# Tuning a helical minibinder against a DUF177 protein

Target, a DUF177 domain-containing protein from Bacteroidota (possibly one domain of it): MTHRREFEIAFVGLKPGVHEYLYEVNDSFFEEFGEQDFRKTGATVRLFLEKNTGFMRLRFEVGGKTEVTCDRCASELPLQLFDEFNLTVKMVEDPETMNDQEEDPDVYYIGRGESHLDVKNWIYEFVSLSIPMQKTCEFENMDGPHCSPDARRLLNDMRPVEGPKENPLWKGLEKFRDLEGEENN

Starting minibinder: SEEIREMIETFEKLMRYYLRKAFLIARQKGNKELVEEYLKKAFELKKILKELAEEIIEEIEEEERRRQ

In silico complex, binder last:
């Protein structure tokens, strides 16, 4: 089980400017979010927190590797992770109202009385989003094709229908909501 | 083709946007039905992206057959 304080940043005492944090997450990190359609994960997330008066800019750089199942042939695909996510955290009087009204997913509000910022769920989100949604040998920039045309044709004929509720991201989002209710509300 | 690649890039950006909205609303303890709506939109785009990827793969395989 991941310690909750591991992903908390005590930002109140930070000087203006950029502060760097490093998070290494593996399969055990993802256990509390449910079963994933990736495995053997060794992800590194570098967080650059820019402390400003009244707001913070966060840049998450995702790197590392994981393993997925090819959507066409069911073979194992090693993937390199390489992505970047930016968001702005603003300190306001009524963060609940401001968050309910905000259309930009890259803007988040917290109360002016807050002293800690929990980045755990963002790390889960951004590592998950850095994995391509189309996981095929040809499309993932793997060294050469790994799917045979014959196996691909057979698997296409046998492939089950995938629904949204069967996708691990759906299960993760449900647990995401439950975890948020327990921590810093 | 370049048109298919452009469509893929556009739909990938839109799919990422829908997923980011779903995570945002879930974090805010927002309407569960709205989270489901954004997820459905993202998964519909995933199906379209799969079809477009199949078209690119077929183009590559056709060109390889012509060169032989």
């Amino acid at each position: 089980m991941t310690h909750r304080r591991e992903f908390e940043i005590a930002f109140v005492g930070l000087k203006p400017g950029v502060h760097e944090y490093l998070y290494e997450v593996n399969d055990s990190f993802f256990e509390e979010f449910g079963e994933q359609d990736f495995r053997k994960t060794g992800a590194t997330v570098r967080l650059f927190l820019e402390k400003n008066t009244g707001f913070m800019r966060l840049r998450f750089e995702v790197g590392g590797k994981t393993e997925v199942t090819c959507d066409r042939c069911a073979s194992e695909l090693p993937l390199q992770l390489f992505d970047e996510f930016n968001l702005t955290v603003k300190m306001v009087e009524d963060p609940e109202t401001m968050n309910d009204q905000e259309e930009d997913p890259d803007v988040y509000y917290i109360g002016r009385g807050e002293s800690h910022l929990d980045v755990k769920n963002w790390i889960y989100e951004f590592v998950s989003l850095s994995i391509p949604m189309q996981k095929t040998c040809e499309f993932e920039n793997m060294d050469g094709p790994h799917c045979s045309p014959d196996a691909r044709r057979l698997l296409n004929d046998m492939r089950p229908v995938e629904g949204p509720k069967e996708n691990p991201l759906w299960k993760g989002l449900e647990k995401f909501r439950d975890l948020e209710g327990e921590e810093n509300n | 083709s370049e048109e298919i690649r452009e469509m893929i890039e556009t739909f990938e950006k839109l799919m990422r946007y829908y997923l980011r909205k779903a995570f945002l609303i879930a974090r805010q303890k927002g309407n569960k039905e709205l989270v489901e709506e954004y997820l459905k939109k993202a998964f519909e785009l995933k199906k379209i992206l799969k079809e477009l990827a199949e078209e690119i793969i077929e183009e590559i395989e056709e060109e390889e057959r012509r060169r032989q």

The binder has 68 residues, so every higher position number here belongs to the target. Binder helix 1 lies along target E125 and L129 and reaches the loop around P105. Helix 2 runs past W170, P164 and M133 toward R72. All structures and binding outcomes here come from computation, and none has been measured. Each variant is built on the running best and compared with it.

## Helix 1, from M133 to the P105 loop

The first variant is M15Q, in helix 1, where the methionine rests against target M133. The change is predicted to be beneficial and becomes the running best. Glutamine keeps that contact and adds a hydrogen bond to Q134, which suggests that a polar tip is useful here.

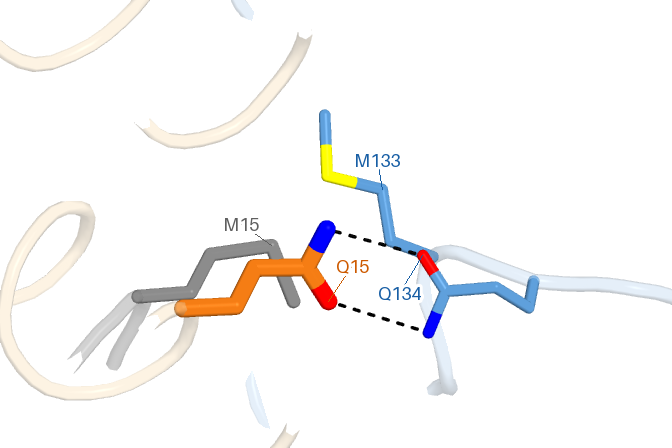
M15Q beside target M133 and Q134, with the old side chain gray, the new one orange and target residues blue. Only one of the repeated predictions is pictured each time, with dashes for its possible hydrogen bonds; the text follows the consensus of the predictions, so the two can differ.

Next, Q15L is paired with K29L. Q15 touches M133 and bonds to Q134, while K29, in the loop between the binder's helices, contacts target R177 and hydrogen-bonds to it through the backbone. The pair is predicted to be strongly deleterious and is dropped. No reliable binding arrangement emerges, so there are no new contacts to read, and this variant cannot separate the two changes.

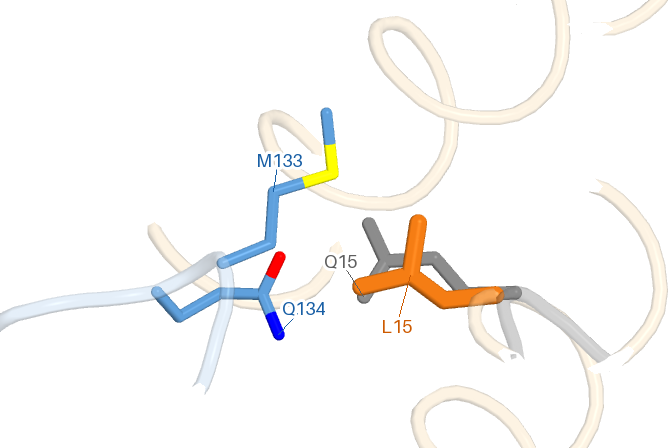
Q15L near target M133 and Q134, with the variant laid onto the earlier design's pose.

L24Q replaces a helix 1 leucine that lies against target E103 and P105. It is predicted to stabilize the complex and is carried forward with M15Q. Glutamine stays on P105 and hydrogen-bonds to the backbone of E102 and D104. Loops often leave backbone groups available, and an amide probably serves these better than a hydrocarbon can.

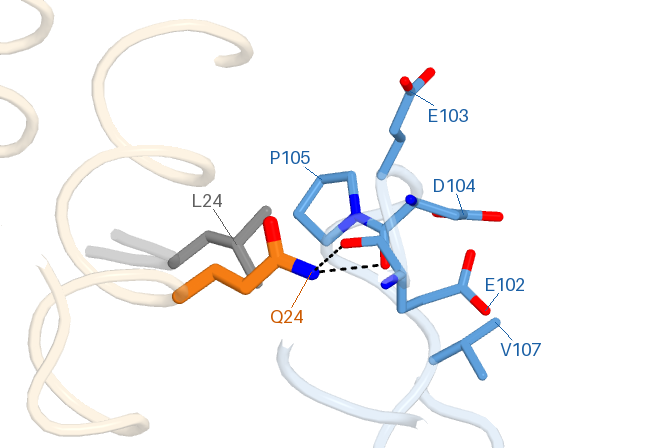
L24Q beside target E102, E103, D104, P105 and V107.

A26Q lengthens a helix 1 residue that only grazes target L173 and R177. This is predicted to destabilize the complex severely, so alanine stays. The glutamine reaches L173 and F176, but the binder shifts: its R27 leaves W122 and F176, and its G30 loses a backbone hydrogen bond to R177. The likely cause is too little room for the larger side chain.

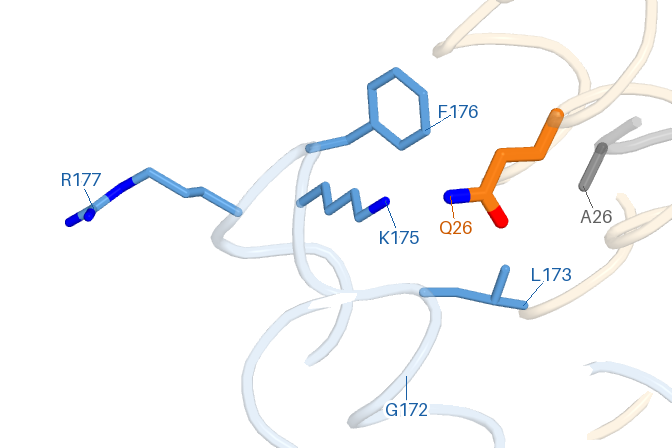
A26Q beside target L173, K175, F176 and R177.

R16K changes a helix 1 arginine that forms a salt bridge with target D83, leans on F85 and bonds to the L129 backbone. The swap is predicted to be neutral and is not kept. Lysine retains only the salt bridge, so the other interactions appear dispensable.

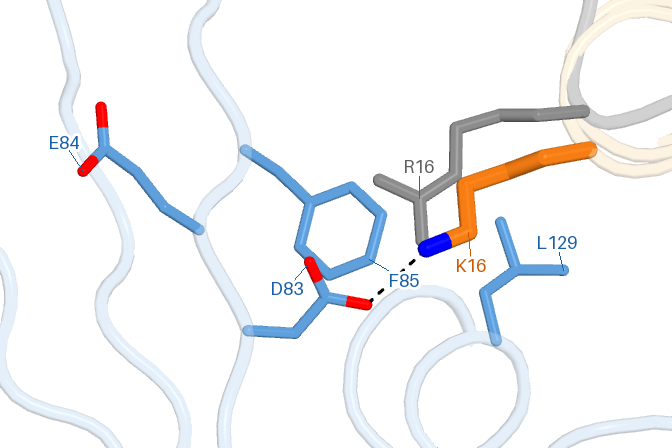
R16K beside target D83, E84, F85 and L129.

## Helix 2 and the target's C-terminal region

F43E puts an acid in place of a helix 2 ring that covers target M133, E162, G163 and P164. The predicted effect is neutral, and F43 remains. Glutamate merely brushes M133 and N167. The contacts do not explain why so much packing can go at so little cost.

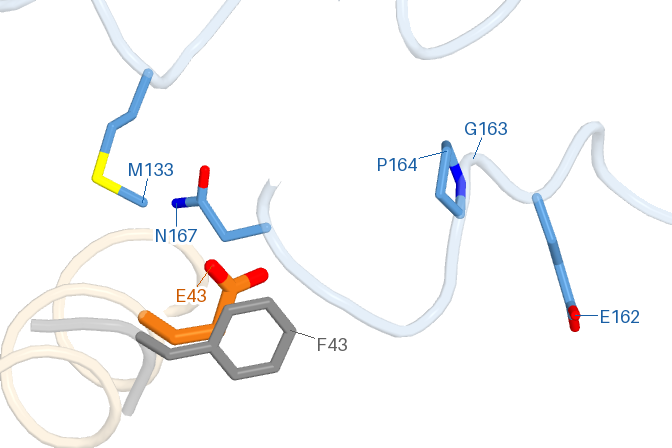
F43E beside target M133, E162, G163, P164 and N167.

At the start of helix 2, K32P removes a lysine lying against the like-charged target R177. This too is predicted to be neutral, leaving the running best unchanged. Proline hardly reaches R177, so relief from repulsion may offset lost contact. Proline is also generally easiest to accommodate in a helix's first turn.

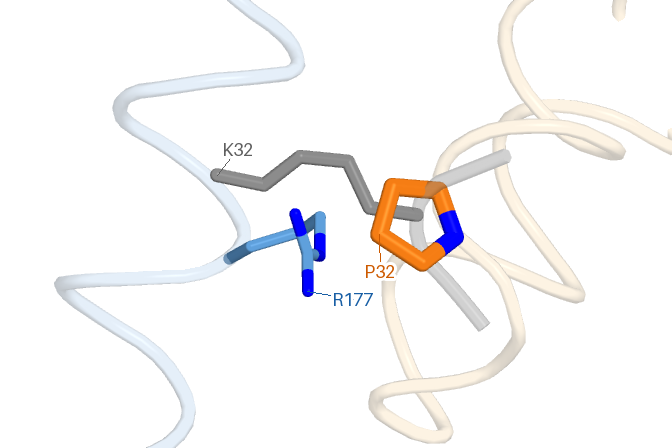
K32P beside target R177.

## Around M133 and L129

Q15L now comes alone. In the current model, the binder's Q15 touches target M133 without the Q134 hydrogen bond. The change is predicted to be deleterious and is discarded. Leucine still meets M133, so the contacts offer little explanation. Since glutamine outperforms both methionine and leucine, its ability to hydrogen-bond may matter even though the bond is not always seen.

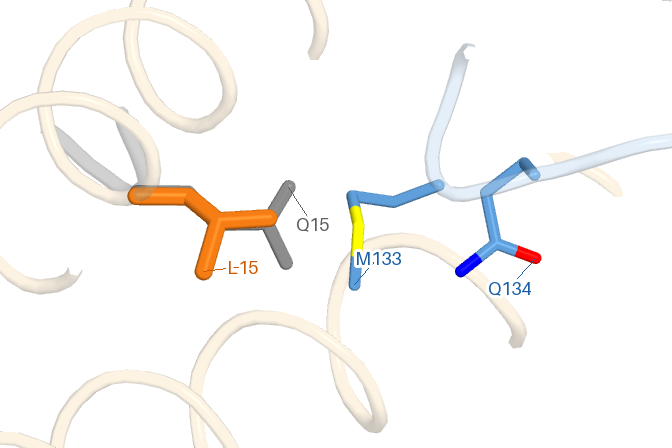
Q15L beside target M133 and Q134.

Another variant combines Q15K with K29L, at positions currently touching target M133 and G181, respectively. It is predicted to destabilize the complex greatly and is set aside. Again no dependable arrangement is found. K29L is common to both such cases, and Q15L alone does less harm, which casts suspicion on the loop change. However, neither K29L nor Q15K is tested alone.

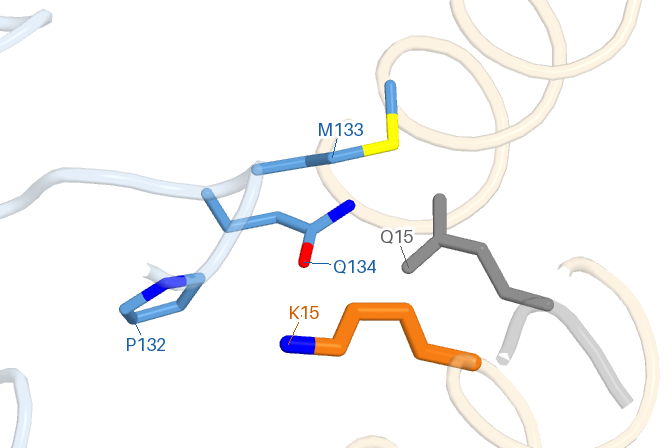
Q15K near target P132, M133 and Q134, with the variant laid onto the earlier design's pose.

K46V shortens a helix 2 lysine that lies along target M133 and Q134 and pairs with E162. The result is predicted to be neutral, so lysine stays. Valine keeps only the M133 contact. The salt bridge may be worth little, as is common when water competes for both charges.

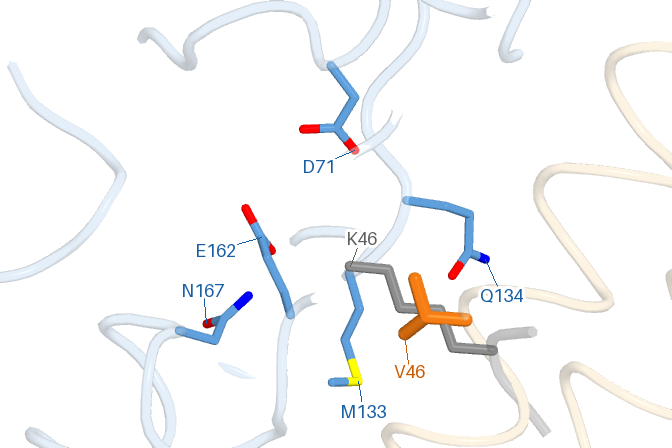
K46V beside target D71, M133, Q134, E162 and N167.

L19F enlarges a helix 1 residue nestled among target L129, M133 and L169. It is predicted to be neutral and is not adopted. Phenylalanine meets the same partners, suggesting that this hydrophobic patch accepts a ring but is already well served by leucine.

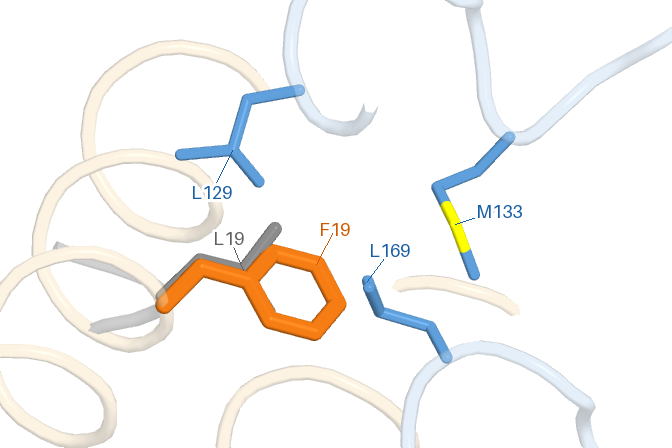
L19F beside target L129, M133 and L169.

F23H and Q28L arrive together in helix 1. F23 sits against target Y124, E125, L129, L173 and F176, while Q28 touches N99 and bonds to its backbone. The combination is predicted to be deleterious and is rejected. Histidine contacts E125, L169 and L173 but loses Y124, L129 and F176. Leucine remains against N99 without the hydrogen bond. Either poorer hydrophobic packing or the missing bond could be responsible.

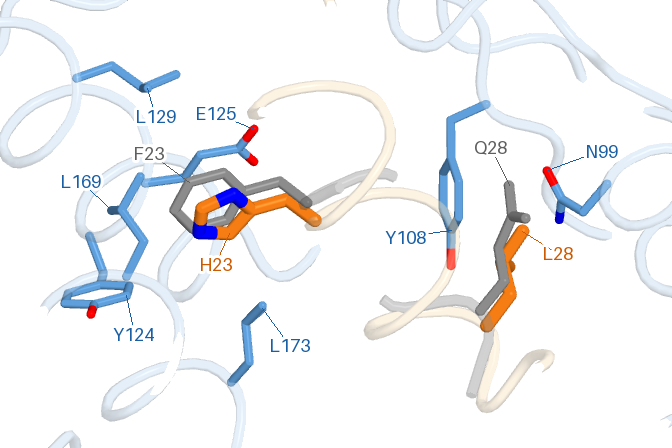
F23H and Q28L among target N99, Y108, Y124, E125, L129, L169 and L173.

## Helix 2, from W170 to R72

L39F is combined with E54D, both in helix 2. L39 rests on target W170 and L173, and E54 scarcely reaches R72. Together they are predicted to stabilize the complex, and both join the running best. Phenylalanine keeps the leucine's partners and extends to M133, P164, N167 and L169, while aspartate forms a salt bridge with R72. Fuller packing and better charge placement are both plausible reasons, and no variant separates them.

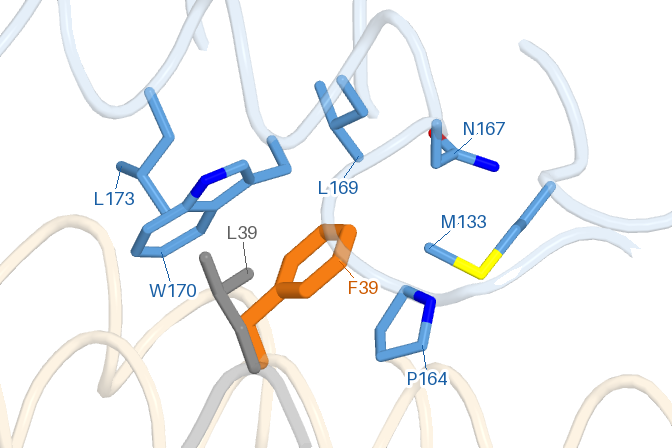
L39F among target M133, P164, N167, L169, W170 and L173.

One turn before F39, V35I adds a carbon to a side chain touching target W170 and L173. The predicted outcome is neutral, and valine is retained. Isoleucine has the same neighbors, so the extra bulk apparently finds nothing useful to fill.

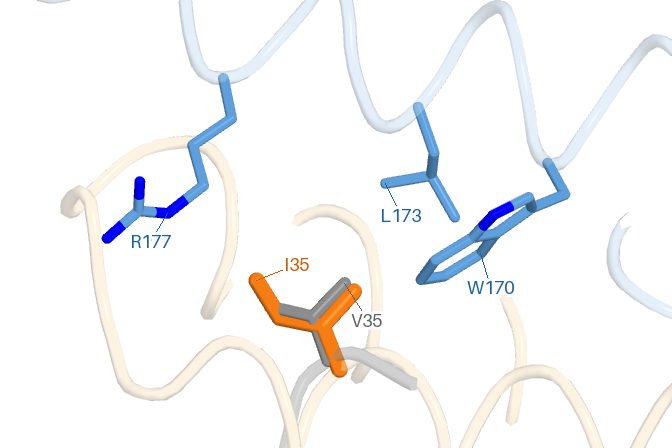
V35I beside target W170, L173 and R177.

## Helix 1, from D83 to L173

R16K is tried on the updated binder, where arginine still engages target D83, F85 and the L129 backbone. Once more it is predicted to be neutral and is not kept. Lysine again holds only the D83 salt bridge, supporting the idea that either positive side chain will do.

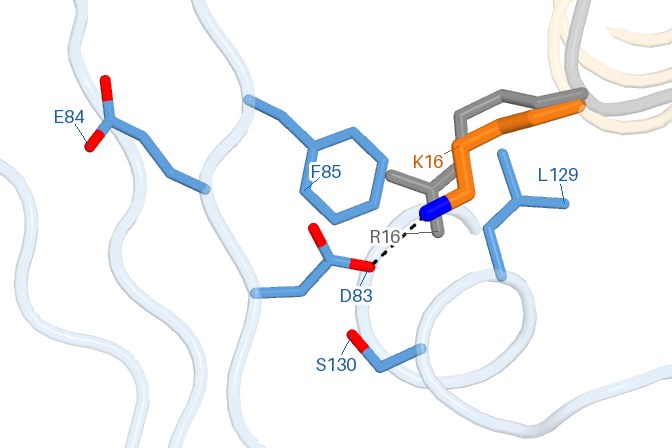
R16K beside target D83, E84, F85, L129 and S130.

R27K makes the same swap further along helix 1, where arginine lies against target Y108, W122 and F176 and forms a salt bridge with E125. It is predicted to be strongly deleterious, so R27 stays. Lysine keeps only Y108, and the binder's R16 and Q28 lose their hydrogen bonds to the target backbone. Arginine's flat guanidinium group can probably sit among aromatic rings while reaching the acid, which lysine's compact amine cannot match here.

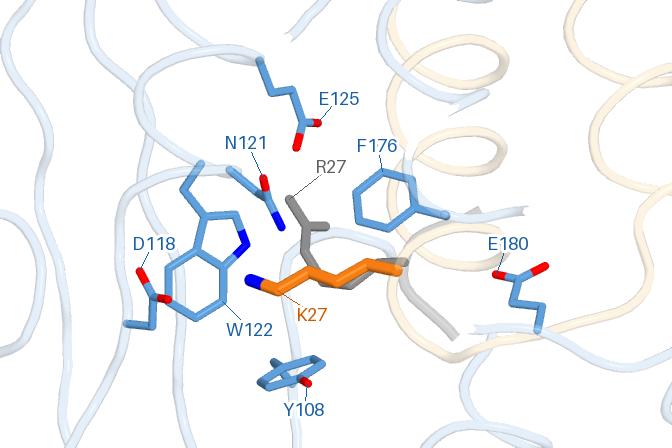
R27K among target Y108, W122, E125 and F176.

A22P alters a residue within helix 1 that makes only glancing contact with target L173. The change is predicted to destabilize the complex severely and is dropped. The variant has no trustworthy bound arrangement. Proline lacks the backbone NH that a helix needs at this point, so it probably distorts the segment carrying R20, F23 and R27.

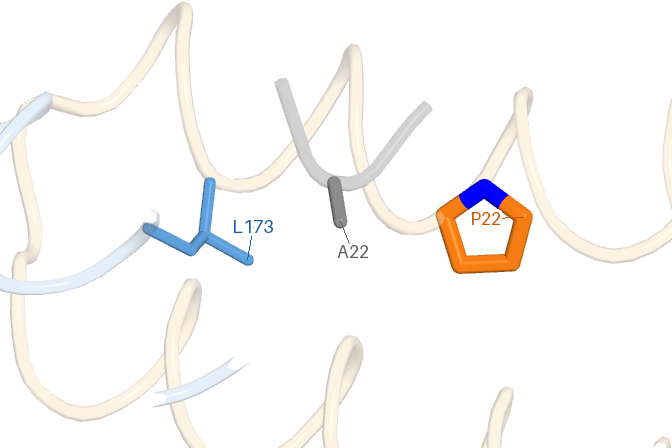
A22P near target L173, with the variant laid onto the earlier design's pose.

## The whole interface

The best design overall carries M15Q, L24Q, L39F and E54D. It is predicted to bind far better than the starting design, and its interface is modelled with confidence.

Final sequence: SEEIREMIETFEKLQRYYLRKAFQIARQKGNKELVEEYFKKAFELKKILKELADEIIEEIEEEERRRQ

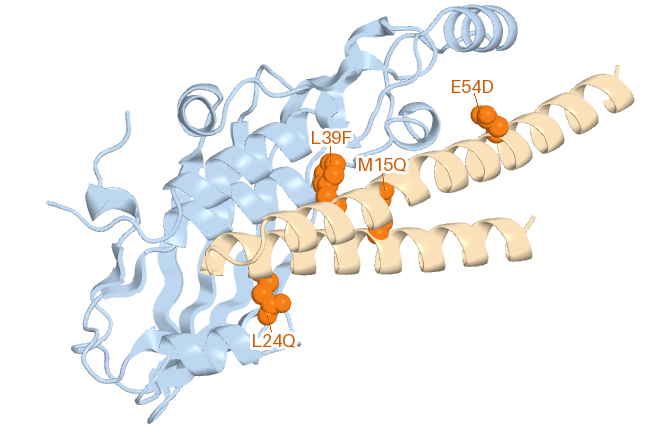
The whole final complex, with the target pale blue, the binder pale orange and side chains that differ from the start as orange spheres.

On helix 1, the predictions favor arginine at binder position 27, between the target's aromatic rings and E125, and a small alanine at 26 beside it. They favor glutamine at 15, near Q134, and at 24, facing the backbone of the P105 loop. R20 pairs with target D106 and E125 in the model, although it is never varied.

The hydrophobic center pairs binder L19, F23, V35 and F39 with the target surface around L129, M133, L169, W170 and L173. Position 19 accepts leucine or phenylalanine, and 35 accepts valine or isoleucine. F39 is favored together with D54, which faces target R72, and F23 is favored together with Q28, which bonds to N99. Position 16 takes either arginine or lysine opposite D83, while 32, 43 and 46 each tolerate the substitution tried.

The predictions argue against leucine at 15, the bulk of glutamine at 26, lysine at 27 and proline within helix 1. Leucine at 29 is also best avoided, though the evidence comes only from paired changes.